# Mutating a nanobody against a Paenibacillus acyl carrier protein

The target is an acyl carrier protein from Paenibacillus: MNQNNLSQDINIIRELISSLSEPSRSIDSITTELAIENDLGIDSLQFIRFILEAEERLNRNIFNVENIAEIVTVGDIFELIQK

The starting binder is a nanobody: QVQLVESGGGSVQAGGSLRLSCAASGYDFSFPIAGWFRQAPGKEREGVAALNVEGGIAYYADSVKGRFTVSLDNAKNTVYLQMNSLKPEDTALYYCAAHVEEYDSSGNLISSSYWGQGTQVTVSA

Modelled complex:
Amino acid sequence: MNQNNLSQDINIIRELISSLSEPSRSIDSITTELAIENDLGIDSLQFIRFILEAEERLNRNIFNVENIAEIVTVGDIFELIQK
Amino acid sequence: QVQLVESGGGSVQAGGSLRLSCAASGYDFSFPIAGWFRQAPGKEREGVAALNVEGGIAYYADSVKGRFTVSLDNAKNTVYLQMNSLKPEDTALYYCAAHVEEYDSSGNLISSSYWGQGTQVTVSA
């Protein structure tokens, strides 16, 4: 995969987080330090939706039981997609 | 590779019930996460109900709490959505989706996400 595909993947993640946040946020406000639940208001159902829709849109299987349990922030997700 | 096949959709009058099934077929896999999602015309797809299988915890959208029940039959690898007291607002294309654990040809544990093709539910007044 080239650098452009990774940048597209990051943008897809930001779009999903923007739409799933409660209250919803602009894509530009989605920064790496934000906590998925505590800052963005993404509850467990919405997070499960995020996992499934992210892998669908990315066409990549980046999540597993172990790394899902360790995700706290947006930055944690970005580190997974960069591997 | 896993395939998800939904069934049980159809047309029903308000107040009725339907039971959706999502049969997963494949070899040597498990379901740590499974869920039901729906999309009505002109709307974004939304989460309806989901299971975290290891914790035995079900999550529901507020709009369906008390009316819908998600469950898993591990022996059949089938996820169910029991829908009671249906309302016209429940009319949508319902998708099953799962995050599974399976082994590749080298014996490595991998995780994959799959979506079904969807089954239509129509609730008339």
């Amino acid at each position: 995969m080239n650098q452009n595909n990774l940048s597209q993947d990051i943008n897809i993640i930001r779009e999903l987080i923007s739409s799933l946040s409660e209250p919803s946020r602009s894509i530009d406000s989605i920064t790496t330090e934000l906590a998925i639940e505590n800052d963005l208001g993404i509850d467990s159902l919405q997070f499960i939706r995020f996992i499934l829709e992210a892998e669908e849109r990315l066409n990549r299987n980046i999540f597993n039981v172990e790394n899902i349990a360790e995700i706290v922030t947006v930055g944690d997700i970005f580190e997974l997609i960069q591997k | 590779q896993v395939q998800l096949v939904e069934s049980g959709g159809g047309s029903v009058q308000a107040g009725g019930s339907l039971r959706l099934s999502c049969a997963a077929s494949g070899y040597d896999f498990s379901f740590p996460i499974a869920g039901w999602f729906r999309q009505a015309p002109g709307k974004e797809r939304e989460g309806v109900a989901a299971l975290n299988v290891e914790g035995g915890i079900a999550y529901y959208a507020d709009s369906v709490k008390g009316r819908f029940t998600v469950s898993l039959d591990n022996a059949k690898n089938t996820v169910y959505l029991q829908m009671n007291s249906l309302k016209p607002e429940d009319t949508a294309l319902y998708y099953c989706a799962a995050h599974v654990e399976e082994y590749d040809s080298s014996g490595n544990l991998i995780s994959s996400s799959y979506w079904g093709q969807g089954t239509q539910v129509t609730v008339s007044a």

The site runs along a target helix and the stretch beyond it. There, hydrophobic Leu45, Ile48, Leu52, Phe63 and Val65 sit alongside acidic Glu53, Glu55 and Glu56. The nanobody meets them with its framework and all three binding loops, CDR1 to CDR3. Numbering is sequential along each chain and follows no antibody scheme.

Every structure and outcome here is computed, and none is confirmed by experiment. Each step mutates the parent, meaning the best design so far.

Step 1. Changing the binder's Ser113 to Thr is predicted to diminish binding sharply. In CDR3, this serine hydrogen-bonds to the target's Glu55 and makes a backbone hydrogen bond with Asn61. Threonine keeps a hydroxyl, yet no reliable complex emerges, so its extra methyl may crowd the spot.

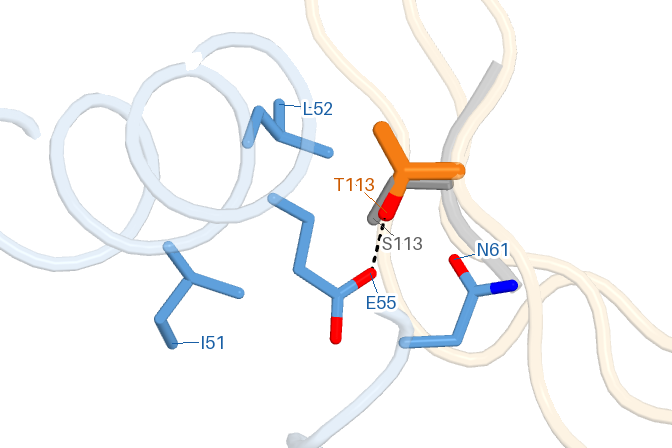
Ser113 to Thr, with the old side chain gray, the new one orange, and target Ile51, Leu52, Glu55 and Asn61 blue. In every panel, a dashed line is a polar contact in that particular model; the discussion ignores those that don't recur across predictions.

Step 2. Ala97 to Leu and Ser112 to Thr, both in CDR3, greatly diminish predicted binding. In the parent, Ala97 rests against the target's Leu52, while Ser112 only grazes Glu55 and Asn61. The variant's placement is uncertain. Leucine may be too bulky, but either mutation could be responsible.

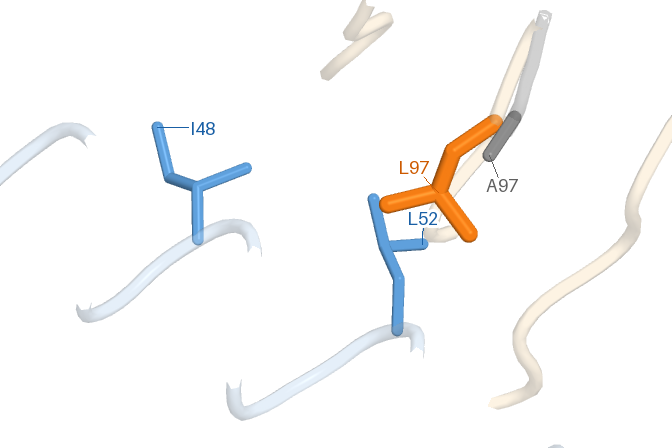
Ala97 to Leu, laid onto the parent's pose, beside target Ile48 and Leu52.

Step 3. With Tyr59 to Arg, in CDR2, predicted binding diminishes steeply. The tyrosine lies across the target's Ser44, Leu45 and Ile48, whereas the arginine variant finds no dependable fit. A charge probably suits this largely hydrophobic patch poorly.

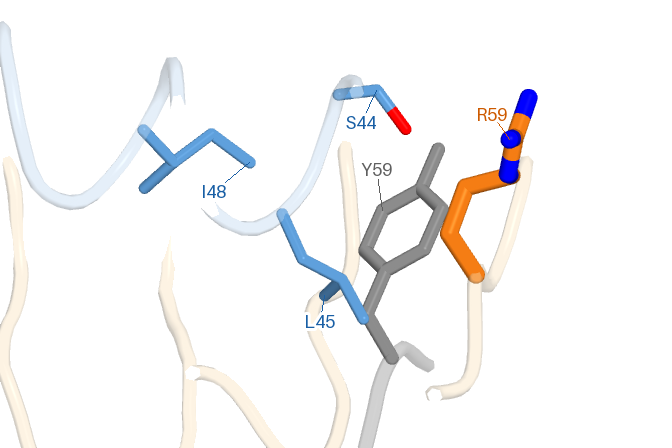
Tyr59 to Arg, with target Ser44, Leu45 and Ile48.

Step 4. Pro32 to Phe, in CDR1, is predicted to boost binding greatly. Proline touches only the target's Val65, while phenylalanine also reaches Asn64 and Ile68, plausibly burying more hydrophobic surface. The binder's His99 also shifts its packing from Phe63 to Leu52 and Glu55. This design becomes the parent.

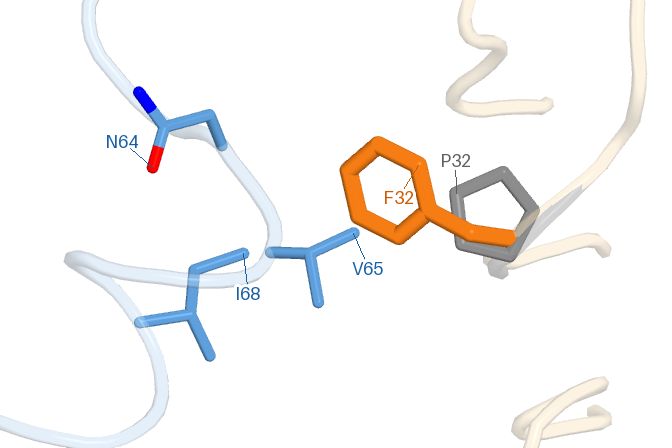
Pro32 to Phe, with target Asn64, Val65 and Ile68.

Step 5. Ser113 to Gln diminishes modelled binding severely. Serine's hydrogen bonds to the target's Glu55 and Asn61 give way to an uncertain complex. Glutamine can donate hydrogen bonds too, but is probably too long for this geometry.

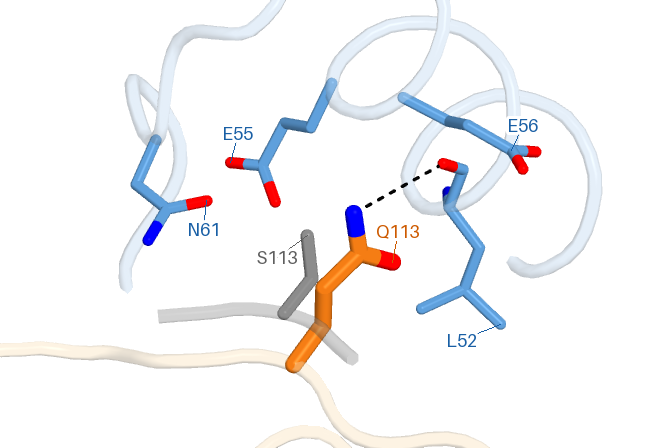
Ser113 to Gln, near target Leu52, Glu55, Glu56 and Asn61.

Step 6. Mutating Ser113 to Arg is expected to diminish binding heavily. Arginine could in principle turn the hydrogen bond with the target's Glu55 into a salt bridge, but the variant cannot be placed reliably. Fit seems to matter more here than opposite charge.

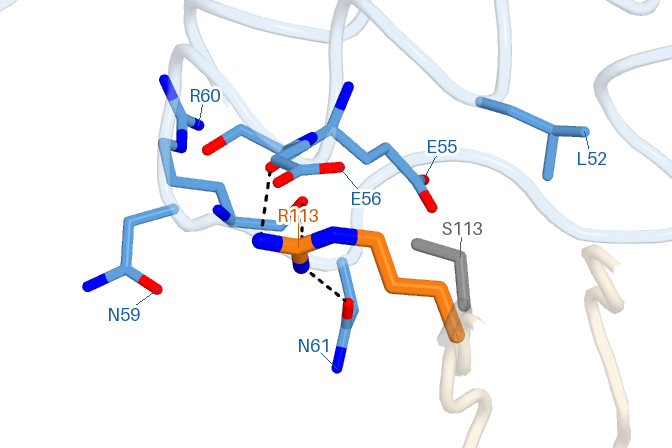
Ser113 to Arg, among target residues including Glu55, Glu56, Arg60 and Asn61.

Step 7. Together, Tyr59 to Ser and Ser113 to Asp sharply diminish predicted binding. One removes the ring covering the target's Leu45 and Ile48, and the other puts an acid beside its Glu55. No convincing complex results, and either change might explain that.

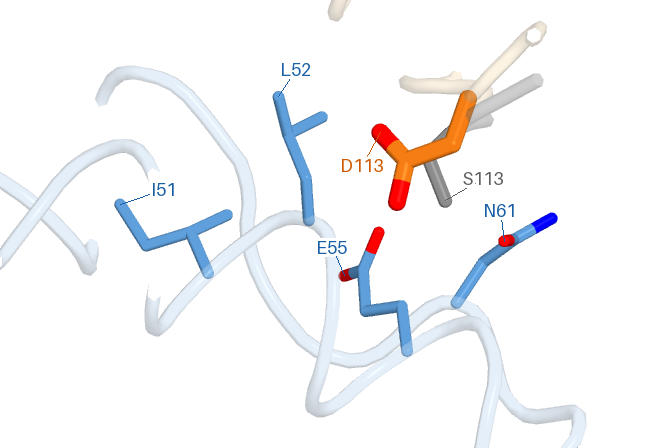
Ser113 to Asp, with target Ile51, Leu52, Glu55 and Asn61.

Step 8. Glu54 to Phe, in CDR2, leaves predicted binding about the same. Glutamate skims the target's Val65, and phenylalanine settles against it. The added hydrophobic contact brings no clear benefit, so the parent keeps Glu54.

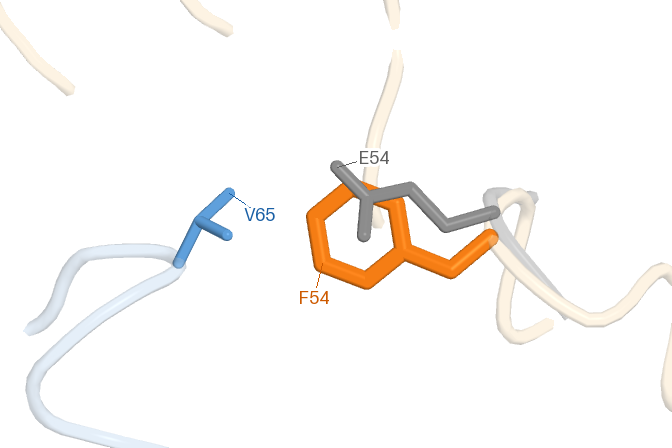
Glu54 to Phe, beside target Val65.

Step 9. For Ser113 to Leu, the prediction is greatly diminished binding. Leucine has no hydroxyl to offer the target's Glu55, and the docking becomes uncertain. Like the other replacements here, it may simply be too large.

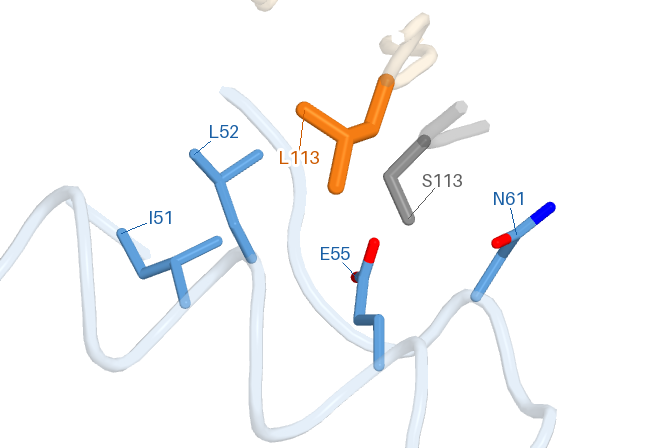
Ser113 to Leu, with target Ile51, Leu52, Glu55 and Asn61.

Step 10. Ser111 to Lys, in CDR3, is predicted to diminish binding by a wide margin. The serine sits against the target's Asn64, and the lysine variant has no trustworthy arrangement. There may be little room for a long side chain against this target loop.

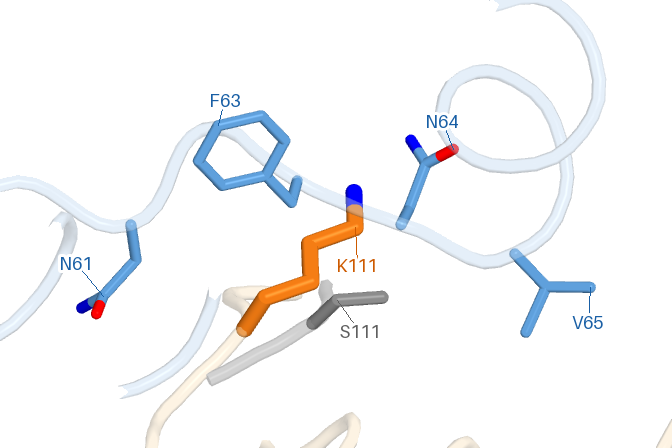
Ser111 to Lys, near target Asn61, Phe63, Asn64 and Val65.

Step 11. Pairing Ser111 to Val with Ser112 to Ala strongly diminishes computed binding. Hydroxyls disappear near the target's Asn64 and Asn61, and the complex is no longer well defined. Branched valine may crowd Asn64, though its effect cannot be separated from alanine's.

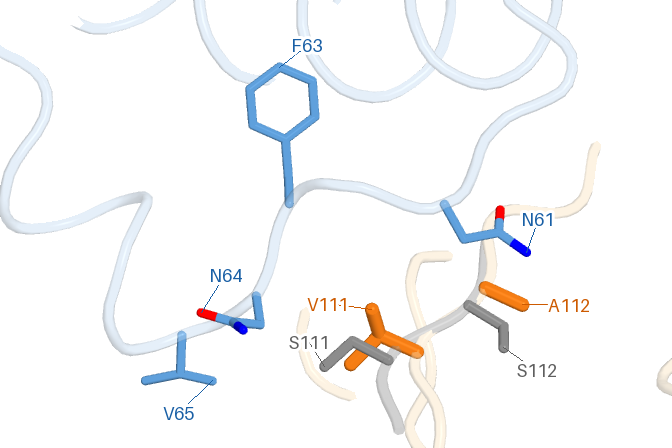
Ser111 to Val and Ser112 to Ala, with target Asn61, Phe63, Asn64 and Val65.

Step 12. With Tyr59 to Pro and Ser111 to Gly, predicted binding holds roughly steady. Proline still meets the target's Ser44, Leu45 and Ile48, while glycine only brushes Asn64. Hydrogen bonding to Asn61 passes from the binder's Ser113 to Ser112, and its His99 trades Leu52 for Phe63. The mutations could be neutral or could offset each other, and the parent stays.

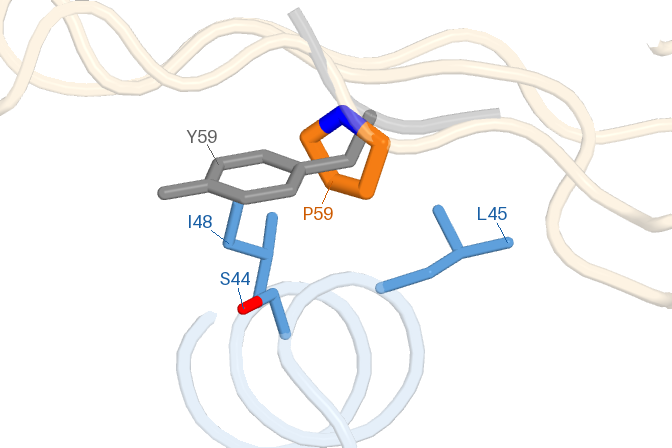
Tyr59 to Pro, with target Ser44, Leu45 and Ile48.

Step 13. Tyr59 to Trp plus Glu101 to Asn is predicted to diminish binding greatly. Tryptophan covers the same target residues as tyrosine, and position 101, in CDR3, still hardly reaches Val65. The binder's His99 stops packing against Glu55, but the contacts do not explain so large a loss.

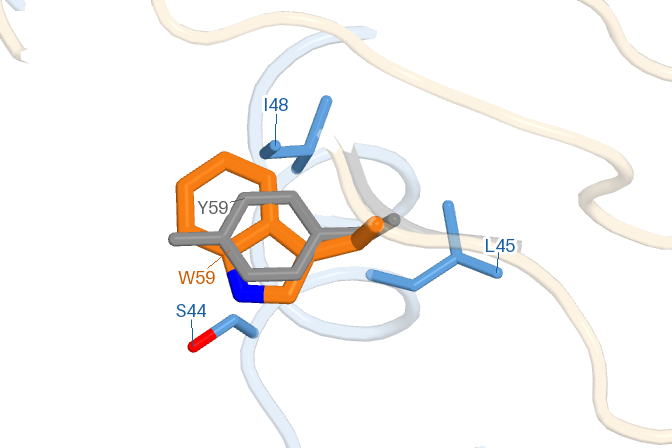
Tyr59 to Trp, with target Ser44, Leu45 and Ile48.

Step 14. Ser112 to Arg makes little difference to predicted binding. Serine lies at the fringe of the target's Glu55 and Asn61, and arginine leans on Asn61. This position apparently has more room than its neighbours, but the mutation is not kept.

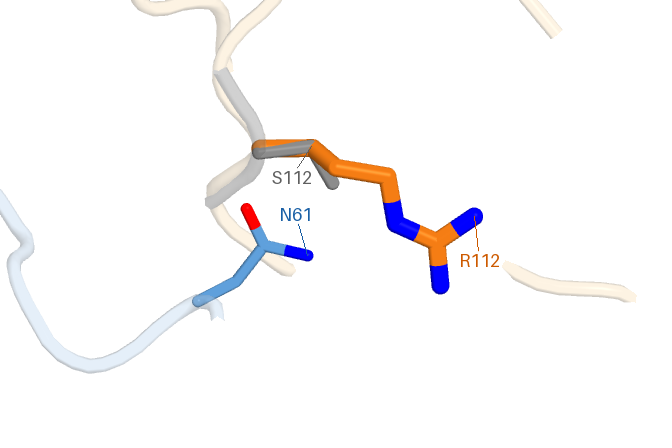
Ser112 to Arg, beside target Asn61.

Step 15. Combining Ser112 to Asp with Ser113 to Tyr diminishes modelled binding drastically. An acid and a bulky ring replace small serines near the target's Glu55, and no credible complex remains. Earlier steps cast suspicion on the tyrosine, though charge repulsion could contribute.

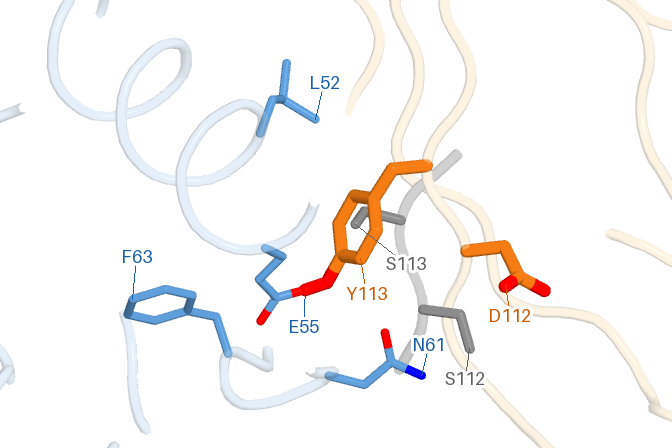
Ser113 to Tyr and Ser112 to Asp, with target Leu52, Glu55, Asn61 and Phe63.

Step 16. Ala50 to Asn, in CDR2, is expected to diminish binding sharply. Both side chains lie against the target's Ile48, so the partner is unchanged. The likely cost is pressing a larger, polar amide onto a side chain that cannot hydrogen-bond with it.

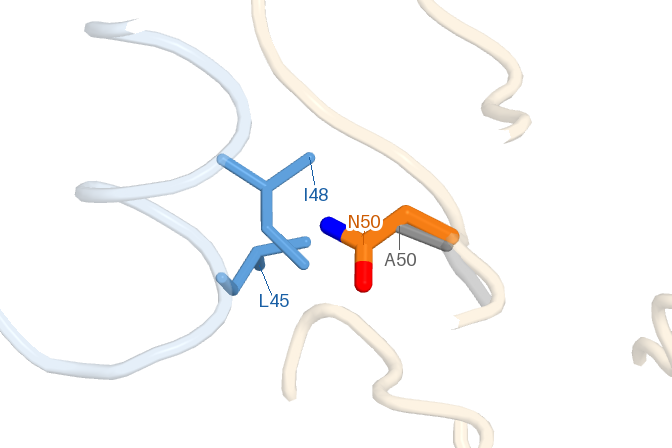
Ala50 to Asn, with target Leu45 and Ile48.

Step 17. Phe32 to Ile and Ile33 to Tyr, both in CDR1, boost predicted binding. Position 32 keeps the target's Val65 but releases Asn64 and Ile68, while position 33 keeps Ile48 and gains Ile68. The binder's His99 leaves Leu52 and Glu55, giving up a hydrogen bond, to nestle against Ile51 and Phe63, and its Ser112 gains a hydrogen bond to Asn61. The pair may cover the hydrophobic patch better, and both mutations enter the parent.

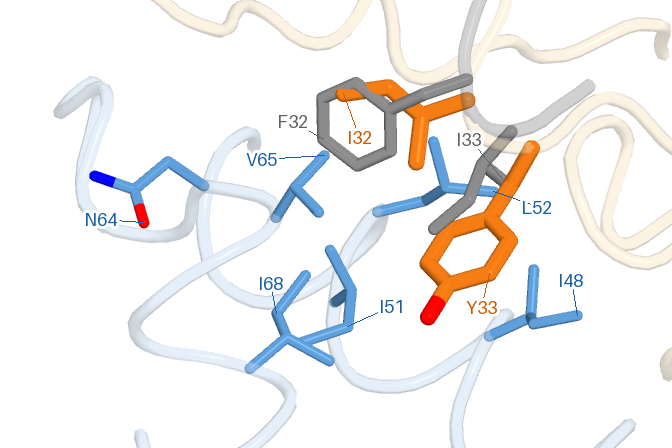
Phe32 to Ile and Ile33 to Tyr, among target residues including Ile48, Ile51, Val65 and Ile68.

Step 18. Ser111 to Gly, now on its own, is predicted to boost binding. Packing against the target's Asn64 gives way to glancing contact with Glu55, Asn61, Phe63 and Asn64, and the binder's Ser112 loses its hydrogen bond to Asn61. These contacts do not explain the gain, though glycine may let CDR3 settle with less strain. The mutation is kept.

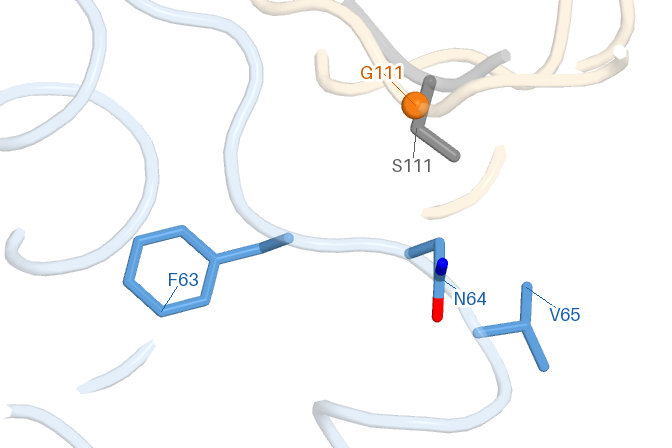
Ser111 to Gly, with target Phe63, Asn64 and Val65.

Step 19. Tyr33 to Ser with Ser112 to Asp greatly diminishes predicted binding. Serine retains the target's Ile48 but loses Ile68, and aspartate remains on the edge of Glu55 and Asn61. Lost hydrophobic cover, charge repulsion or both may outweigh new packing between the binder's Glu101 and the target's Val65.

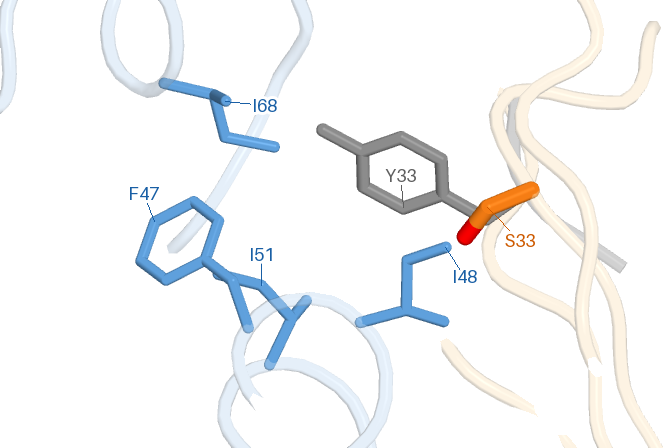
Tyr33 to Ser, with target Phe47, Ile48, Ile51 and Ile68.

The best design comes from step 18 and carries Pro32 to Ile, Ile33 to Tyr and Ser111 to Gly. It is predicted to bind far better than the start, with a confidently modelled interface.

Its sequence is: QVQLVESGGGSVQAGGSLRLSCAASGYDFSFIYAGWFRQAPGKEREGVAALNVEGGIAYYADSVKGRFTVSLDNAKNTVYLQMNSLKPEDTALYYCAAHVEEYDSSGNLIGSSYWGQGTQVTVSA

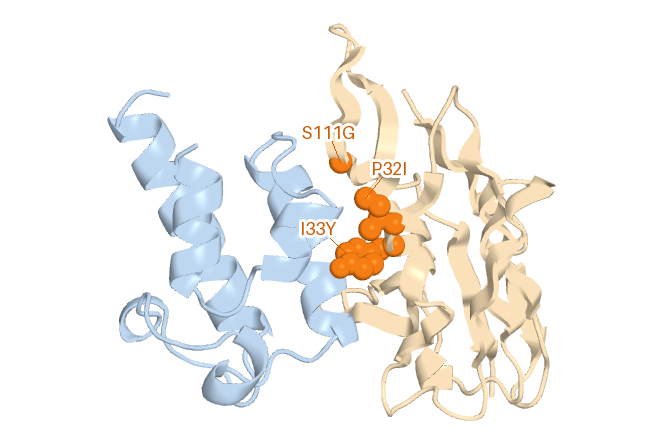
The final complex, with the target pale blue, the binder pale orange and side chains that differ from the start as orange spheres.

So what does this target want? The predictions favor hydrophobic cover for its Leu45, Ile48, Val65 and Ile68, supplied by the binder's Ile32, Tyr33, small Ala50 and Tyr59. The binder's Phe37, Ala97 and Trp115 surround the target's Leu52, while His99 lies against Ile51 and Phe63 and hydrogen-bonds to the latter's backbone. Framework Arg45 forms salt bridges with the target's Glu53 and Glu56. Binder positions 37, 45, 99 and 115 are never mutated, so their roles rest on modelled contacts alone.

In CDR3, the predictions favor small residues: glycine at 111, and serine at 113 to hydrogen-bond with the target's Glu55. They argue against anything larger at 113, lysine at 111, asparagine at 50 and arginine at 59. Extra contact from binder positions 54 or 112 brings no clear predicted gain.